The target was ribosomal RNA small subunit methyltransferase G from Bacteroidota.

Target sequence: MDLILKYFPELTSQQIKHFEQLMLILPRLNERVNVISRKDIAYLEERHILHSLSIAKLLRFDSNARVLDVGTGGGFPGIPLALMFPEASFTLVDSIRKKISLVSEIVEELNLKNVTPVNQRMEQLNLKADFVVSRAVTAFPKLHLWTQKLIEPGSGQSMPNGLISLKGGDLNKELMPFKQQVEVFPLSSWYEESFFSTKMIVYLKK

Starting minibinder sequence: RRFFRRLSRRHPREGRMFLEFADWLRREKGEDAYRFFVGGSDDAYDDLFELFLRFARAFNGNFTLDEFRDYFVEMFFQ

In silico complex, binder last:
Amino acid sequence: MDLILKYFPELTSQQIKHFEQLMLILPRLNERVNVISRKDIAYLEERHILHSLSIAKLLRFDSNARVLDVGTGGGFPGIPLALMFPEASFTLVDSIRKKISLVSEIVEELNLKNVTPVNQRMEQLNLKADFVVSRAVTAFPKLHLWTQKLIEPGSGQSMPNGLISLKGGDLNKELMPFKQQVEVFPLSSWYEESFFSTKMIVYLKK
Amino acid sequence: RRFFRRLSRRHPREGRMFLEFADWLRREKGEDAYRFFVGGSDDAYDDLFELFLRFARAFNGNFTLDEFRDYFVEMFFQ
């Protein structure tokens, strides 16, 4: 919890409790279902929760904002964001049933009212959102191709509606068709830890 | 294919190249891939043409169809 509070000292007592509960609950549930590797689960606070929360350094979701997390996996970035923005709505989508079952158990044990887990392929979604967020390994052009139709035109108080993707490494080739329209935000602008030195947020407004 | 028809009049070279790309997709990646990316609906066709136009714009039109094919394979099949 010290690492999260280093970068988010303004968290309420209820939010702190939720993040502490998440860090206790998720490793326990994962022992049974093995959705997250044992190596990755050992770095839960830094590499999954704090990484997901970098989106909260970029923008604040409005009350009643509809946020879609595509390829949520073990609930990232969707669960940490839902704890940060309790008045926004989060739909967490993954094609793998076992991953959505884990997310559903987290939602139930934390009594989260603003999270809806969905077991579906992204290309088959028929819903509307203000933002799509993703940490999935899906290439950016593929993510854009299947999600752009789901994003409503418009703007929140913080930023225009759009696609927000957590990416790492060399994105020059991947982002070439989007170069003039995307904004890239290095996580090292906010976070000191060396894990984040190659991480960035890619944002494309609708 | 409303979007394709409208924009291909403004971008006739890119429109012709995209038709050749769609034919290549069917021949080289098979009918299932073609239906998934191009043949499933007018929206699917238009969405992929939009990506093609973004690619073309990034090179100011100075690219070959092989370059887009390689990009497409890397992003969607790997």

All structures and mutation effects described here were computed rather than measured.

Trial 1 made the mutation R54Q in binder helix 4, where the arginine lay against target P177 and F178 and hydrogen-bonded to Q181. With R54Q, the binder was predicted to hold the target more loosely, so the starting sequence remained the working design. The glutamine kept the F178 contact and the hydrogen bond but lost P177, while binder F37 and L51 came away from target L145 and P177, respectively. Reduced nonpolar packing probably accounted for the decline.

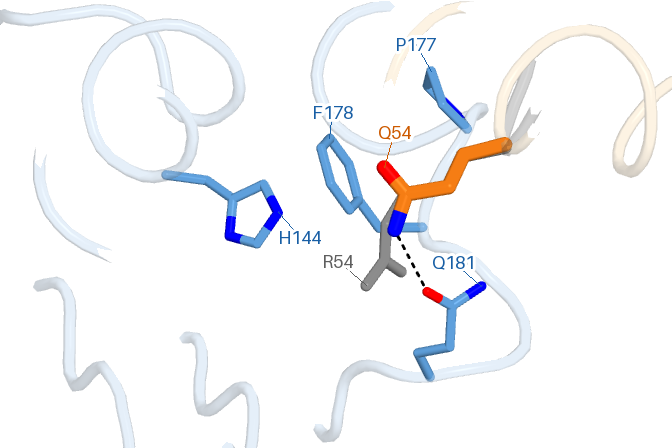
R54Q beside target H144, P177, F178 and Q181, with the old side chain in gray, the new one in orange and target residues in blue. Only one of the repeated predictions is pictured each time, with dashes for its possible hydrogen bonds; only those that persist from model to model count as bonds in the text.

Trial 2 combined F36M, F37D and A58L. In binder helix 3, F36 touched target E123 and W146, and F37 touched target L145 and W146; in helix 4, A58 met target M176. In this variant, predicted binding was far weaker than in the working design, and the mutations were dropped. No reliable pose emerged. Placing aspartate against nonpolar L145 and W146 may have been costly, but the three effects could not be separated.

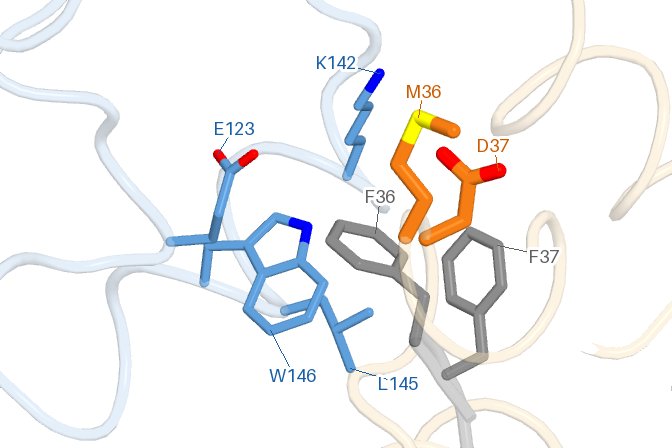
F36M and F37D, overlaid on the earlier design's pose, near target E123, K142, L145 and W146.

Trial 3 introduced R54M, again replacing the arginine that contacted target P177, F178 and Q181. R54M left predicted binding essentially unchanged and was not adopted. Methionine rested against all three residues without a hydrogen bond, although binder F37 lost target L145. Together with R54Q, this suggested that reaching P177 mattered more than bonding to Q181.

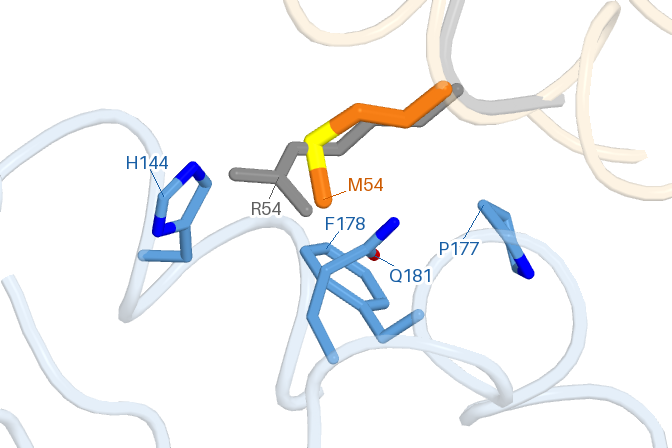
R54M beside target H144, P177, F178 and Q181.

Trial 4 tested R57S in helix 4, where the arginine only grazed target Q181. Carrying R57S, the binder was predicted to bind much like the working design, which stayed as it was. The serine made no consistent target contact, and the arginine had apparently contributed little.

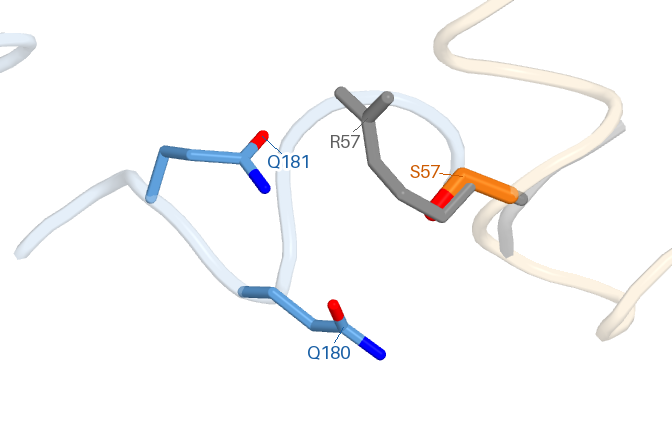
R57S near target Q180 and Q181.

Trial 5 placed Y71R in helix 5. The tyrosine contacted target P141, K173, E174 and P177 and hydrogen-bonded to the E174 backbone. For Y71R, the prediction was looser binding, and tyrosine was retained. The arginine touched only target K173, bonding to its backbone but bringing two positive charges together. Binder F37, L51 and E74 also lost packing contacts. Removal of the ring's broad contact, compounded by repulsion, was the likely cause.

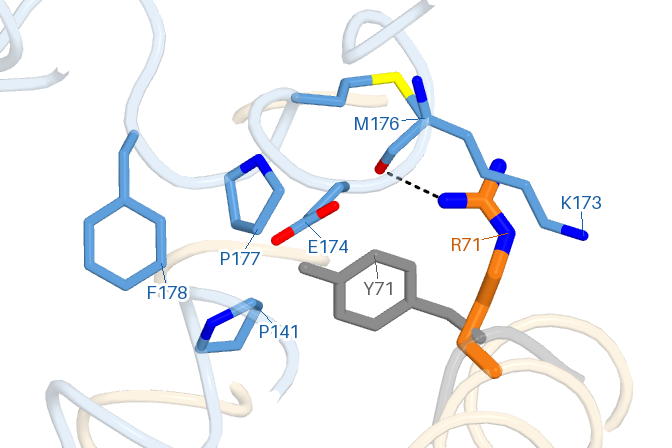
Y71R among target P141, K173, E174 and P177.

Trial 6 made L51V in helix 4, where the leucine sat against target P141, P177 and F178. In the L51V variant, the modelled association was weaker than in the working design, and the mutation was set aside. Valine merely brushed target H144, so it was probably too short to reach the nonpolar patch formed by the prolines and phenylalanine.

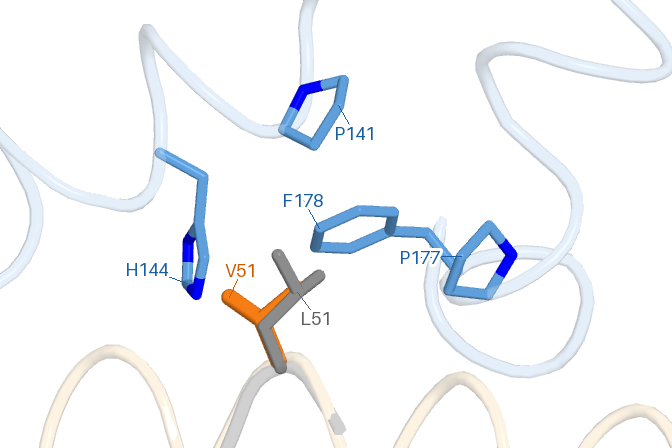
L51V with target P141, H144, P177 and F178.

Trial 7 introduced F37Y at the helix 3 ring that lay against target L145 and W146. F37Y strengthened predicted binding and entered the working design. Tyrosine touched the same two residues, preserving an aromatic ring against this nonpolar surface. No new hydrogen bond to the target appeared, and the contacts did not explain the gain.

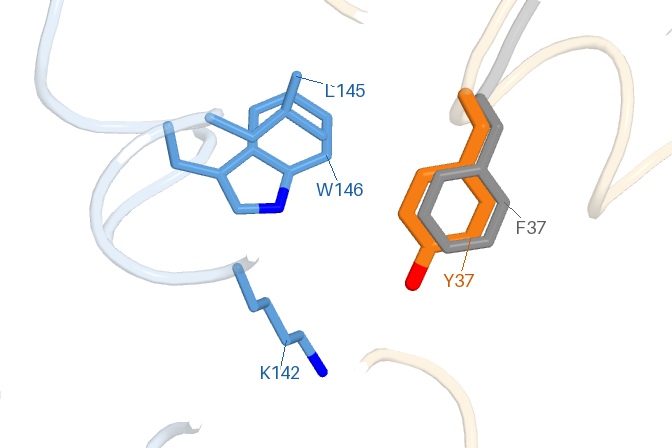
F37Y beside target K142, L145 and W146.

Trial 8 combined F36Y, L51Q and E74Y. Binder F36 contacted target E123 and W146, binder L51 covered target P141, P177 and F178, and E74 in helix 5 formed a salt bridge with target K173. Carrying these mutations, the binder was predicted to bind far worse than the working design, and none was kept. The complex could not be modelled with confidence. A polar amide on the nonpolar patch and loss of the salt bridge were both plausible causes, though neither was tested alone.

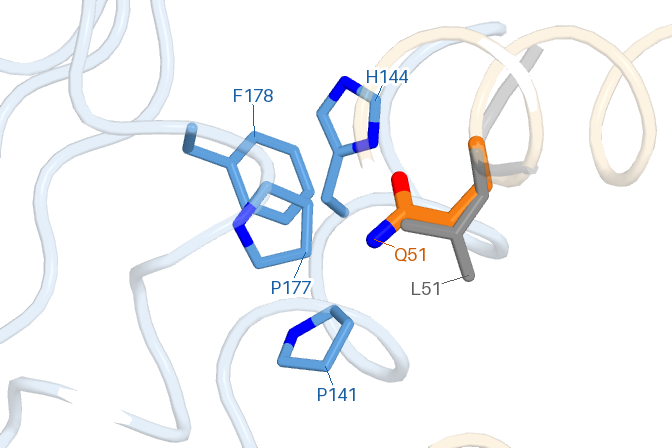
L51Q, overlaid on the earlier design's pose, near target P141, H144, P177 and F178.

Trial 9 paired R54F with M75Y. Binder R54 contacted target P177, F178 and Q181, while M75 in helix 5 rested on target A139, P141 and E174. With this pair, looser binding was predicted, and the working design was unchanged. Binder F54 touched F178 and Q181 but lost P177 and the hydrogen bond. Binder Y75 kept the methionine's partners, adding target K173 and a hydrogen bond to the E174 backbone. Elsewhere, binder A58 gained target P177, but binder L51 lost both prolines and Y71 lost its packing against target K173. The new rings may have disturbed their neighbours, although their separate effects were unknown.

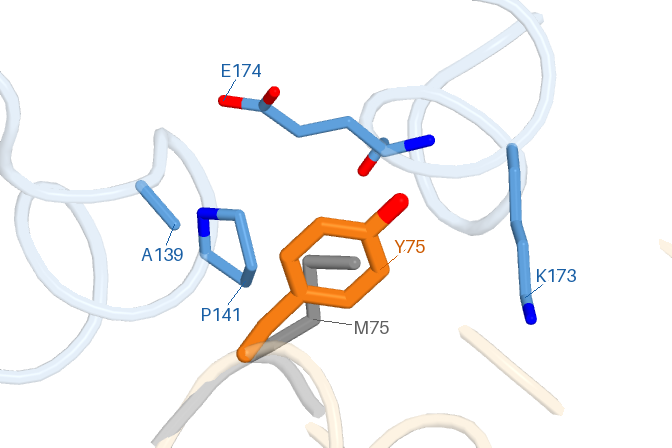
M75Y among target A139, P141, K173 and E174.

Trial 10 tested F36E, replacing the helix 3 phenylalanine that touched target E123 and W146. In the F36E variant, computed binding was stronger than in the working design, and the mutation was carried forward with F37Y. The glutamate still lay against W146 and formed a salt bridge with target R121. That pairing apparently outweighed both the nearby negative charge of E123 and a lost contact between binder L48 and target L145.

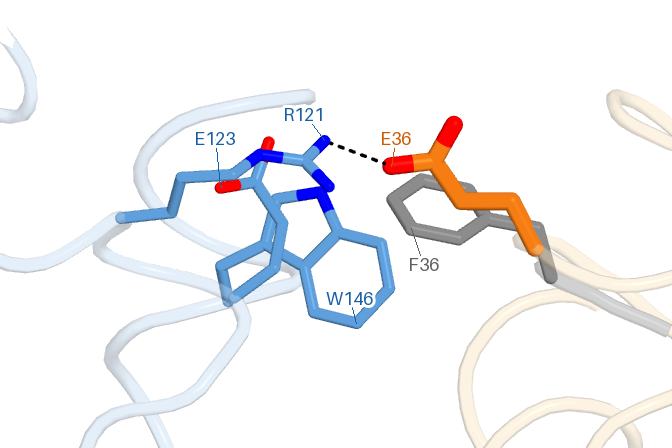
F36E with target R121, E123 and W146.

Trial 11 combined L7E and L51F. Binder L7, in helix 1, had no persistent target contact, whereas L51 met target P141, P177 and F178. The pair strengthened predicted binding, and both mutations joined the working design. E7 likewise made no lasting contact, and F51 kept the leucine's partners. In addition, binder L48 regained target L145, binder M75 reached target K173, and the backbone of binder F76 hydrogen-bonded to target K142. Fuller coverage of the nonpolar patch by phenylalanine would fit the L51V result, but a contribution from L7E could not be excluded.

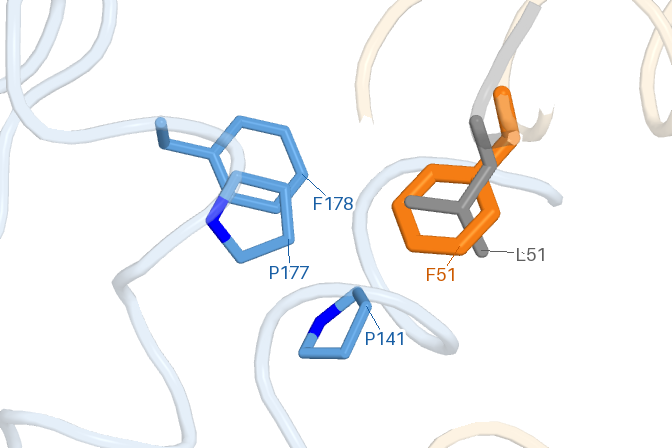
L51F beside target P141, P177 and F178.

Trial 12 made Y71E, replacing the tyrosine that spanned target P141, K173, E174 and P177 and bonded to the E174 backbone. Carrying Y71E, the binder was expected to bind far worse than the working design, so tyrosine stayed. The glutamate contacted only target K173, forming a salt bridge, while binder E74 and M75 lost packing against target K173 and E174, respectively. Since both charges had fared poorly at this position, the ring and its hydrogen bond probably mattered more than charge pairing.

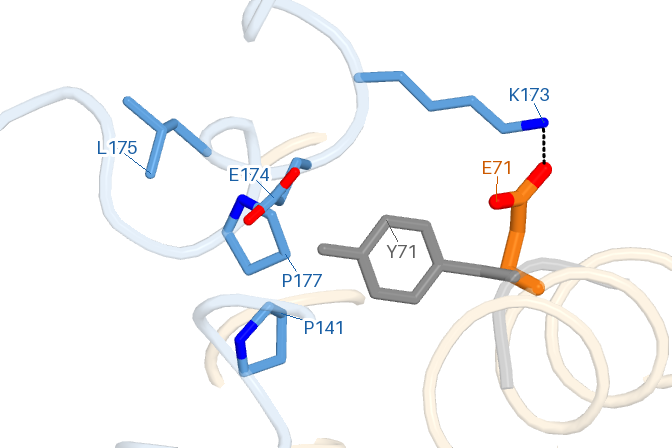
Y71E among target P141, K173, E174 and P177.

Trial 13 combined D47A, F59N and F77L. In helix 4, D47 lightly touched target L145, Q148 and K149, and F59 lay against target M176; F77 in helix 5 had no regular target contact. For this combination, tighter binding was predicted, and all three mutations entered the working design. Binder A47 still brushed L145 and Q148, N59 kept the M176 contact, and L77 remained without a stable partner on the target. Binder Y71 gained a hydrogen bond to the backbone of target K173. A small shift in seating may have helped, but the contacts singled out none of the mutations.

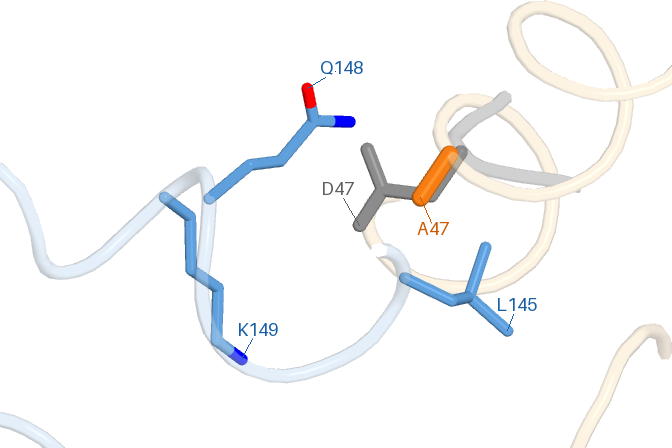
D47A near target L145, Q148 and K149.

Trial 14 introduced E36W, E50R and M75R. Binder E36 paired with target R121 and touched W146, E50 in helix 4 hydrogen-bonded to target Q148, and binder M75 contacted target A139, P141, K173 and E174. In this variant, predicted binding was far weaker than in the working design, and the mutations were discarded. No dependable pose was obtained. Losing the R121 salt bridge and placing arginine near target K173 could each have contributed, but the cause was unresolved.

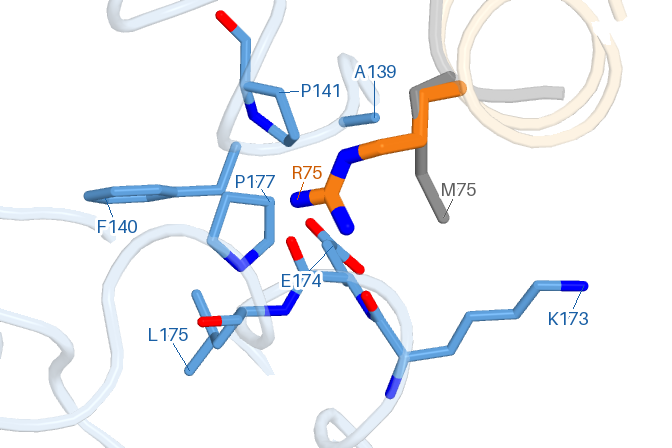
M75R, overlaid on the earlier design's pose, near target A139, P141, K173 and E174.

Trial 15 tested F76W in helix 5, where the phenylalanine lay against target P141, K142 and L145 and bonded to K142 through its own backbone. F76W greatly weakened predicted binding and was not kept. Tryptophan preserved those interactions, but contacts elsewhere changed. Binder Y37 left target L145 to touch and hydrogen-bond to K142, binder E36 lost target W146, and binder A47 settled against target L145. The bulkier ring probably displaced helix 3 from part of its nonpolar footing, at a cost the added contacts did not repay.

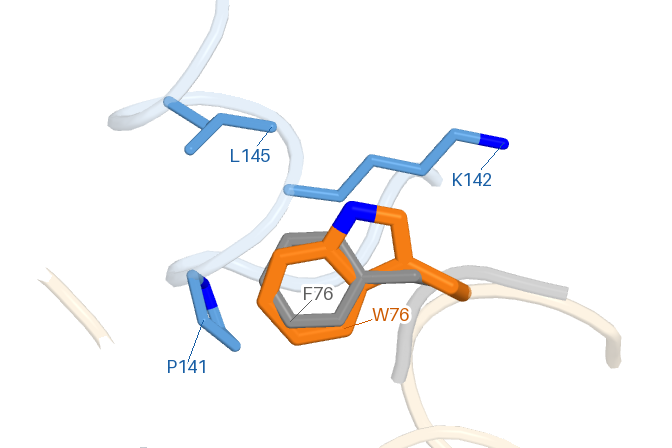
F76W beside target P141, K142 and L145.

The best design overall was the working design from trial 13, carrying L7E, F36E, F37Y, D47A, L51F, F59N and F77L. It was predicted to bind far better than the starting sequence, and its interface was modelled with confidence.

Final sequence: RRFFRRESRRHPREGRMFLEFADWLRREKGEDAYREYVGGSDDAYDALFEFFLRFARANNGNFTLDEFRDYFVEMFLQ

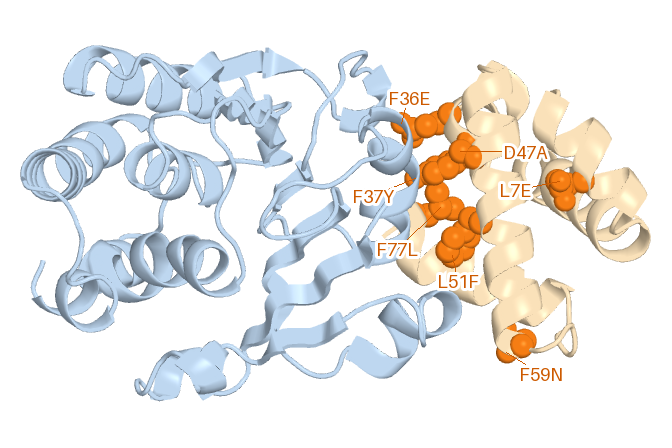
The final complex, with the target in pale blue, the binder in pale orange and side chains that differ from the start as orange spheres.

The predictions favored a binder that covered two nonpolar regions of the target with well-fitted side chains. Around target P141, P177 and F178, they favored a large hydrophobic residue at binder position 51, a long arginine or methionine at 54, and tyrosine at 71, which also hydrogen-bonded to the backbone of target K173 and E174. Around target L145 and W146, they favored tyrosine at binder position 37 and phenylalanine at 76. Beside this region, glutamate was preferred at 36, opposite target R121. Binder E50, E74 and M75 supplied a hydrogen bond, a salt bridge and further packing, respectively, although none was mutated alone.

The predictions disfavored shortening binder position 51 to valine, glutamine at 54, either charge at 71 and enlarging 76 to tryptophan. Combinations that put charged or polar residues at 37, 51 or 75 also fared poorly, with individual blame uncertain. In general, a new hydrogen bond or salt bridge was not predicted to compensate for losing the central nonpolar contacts.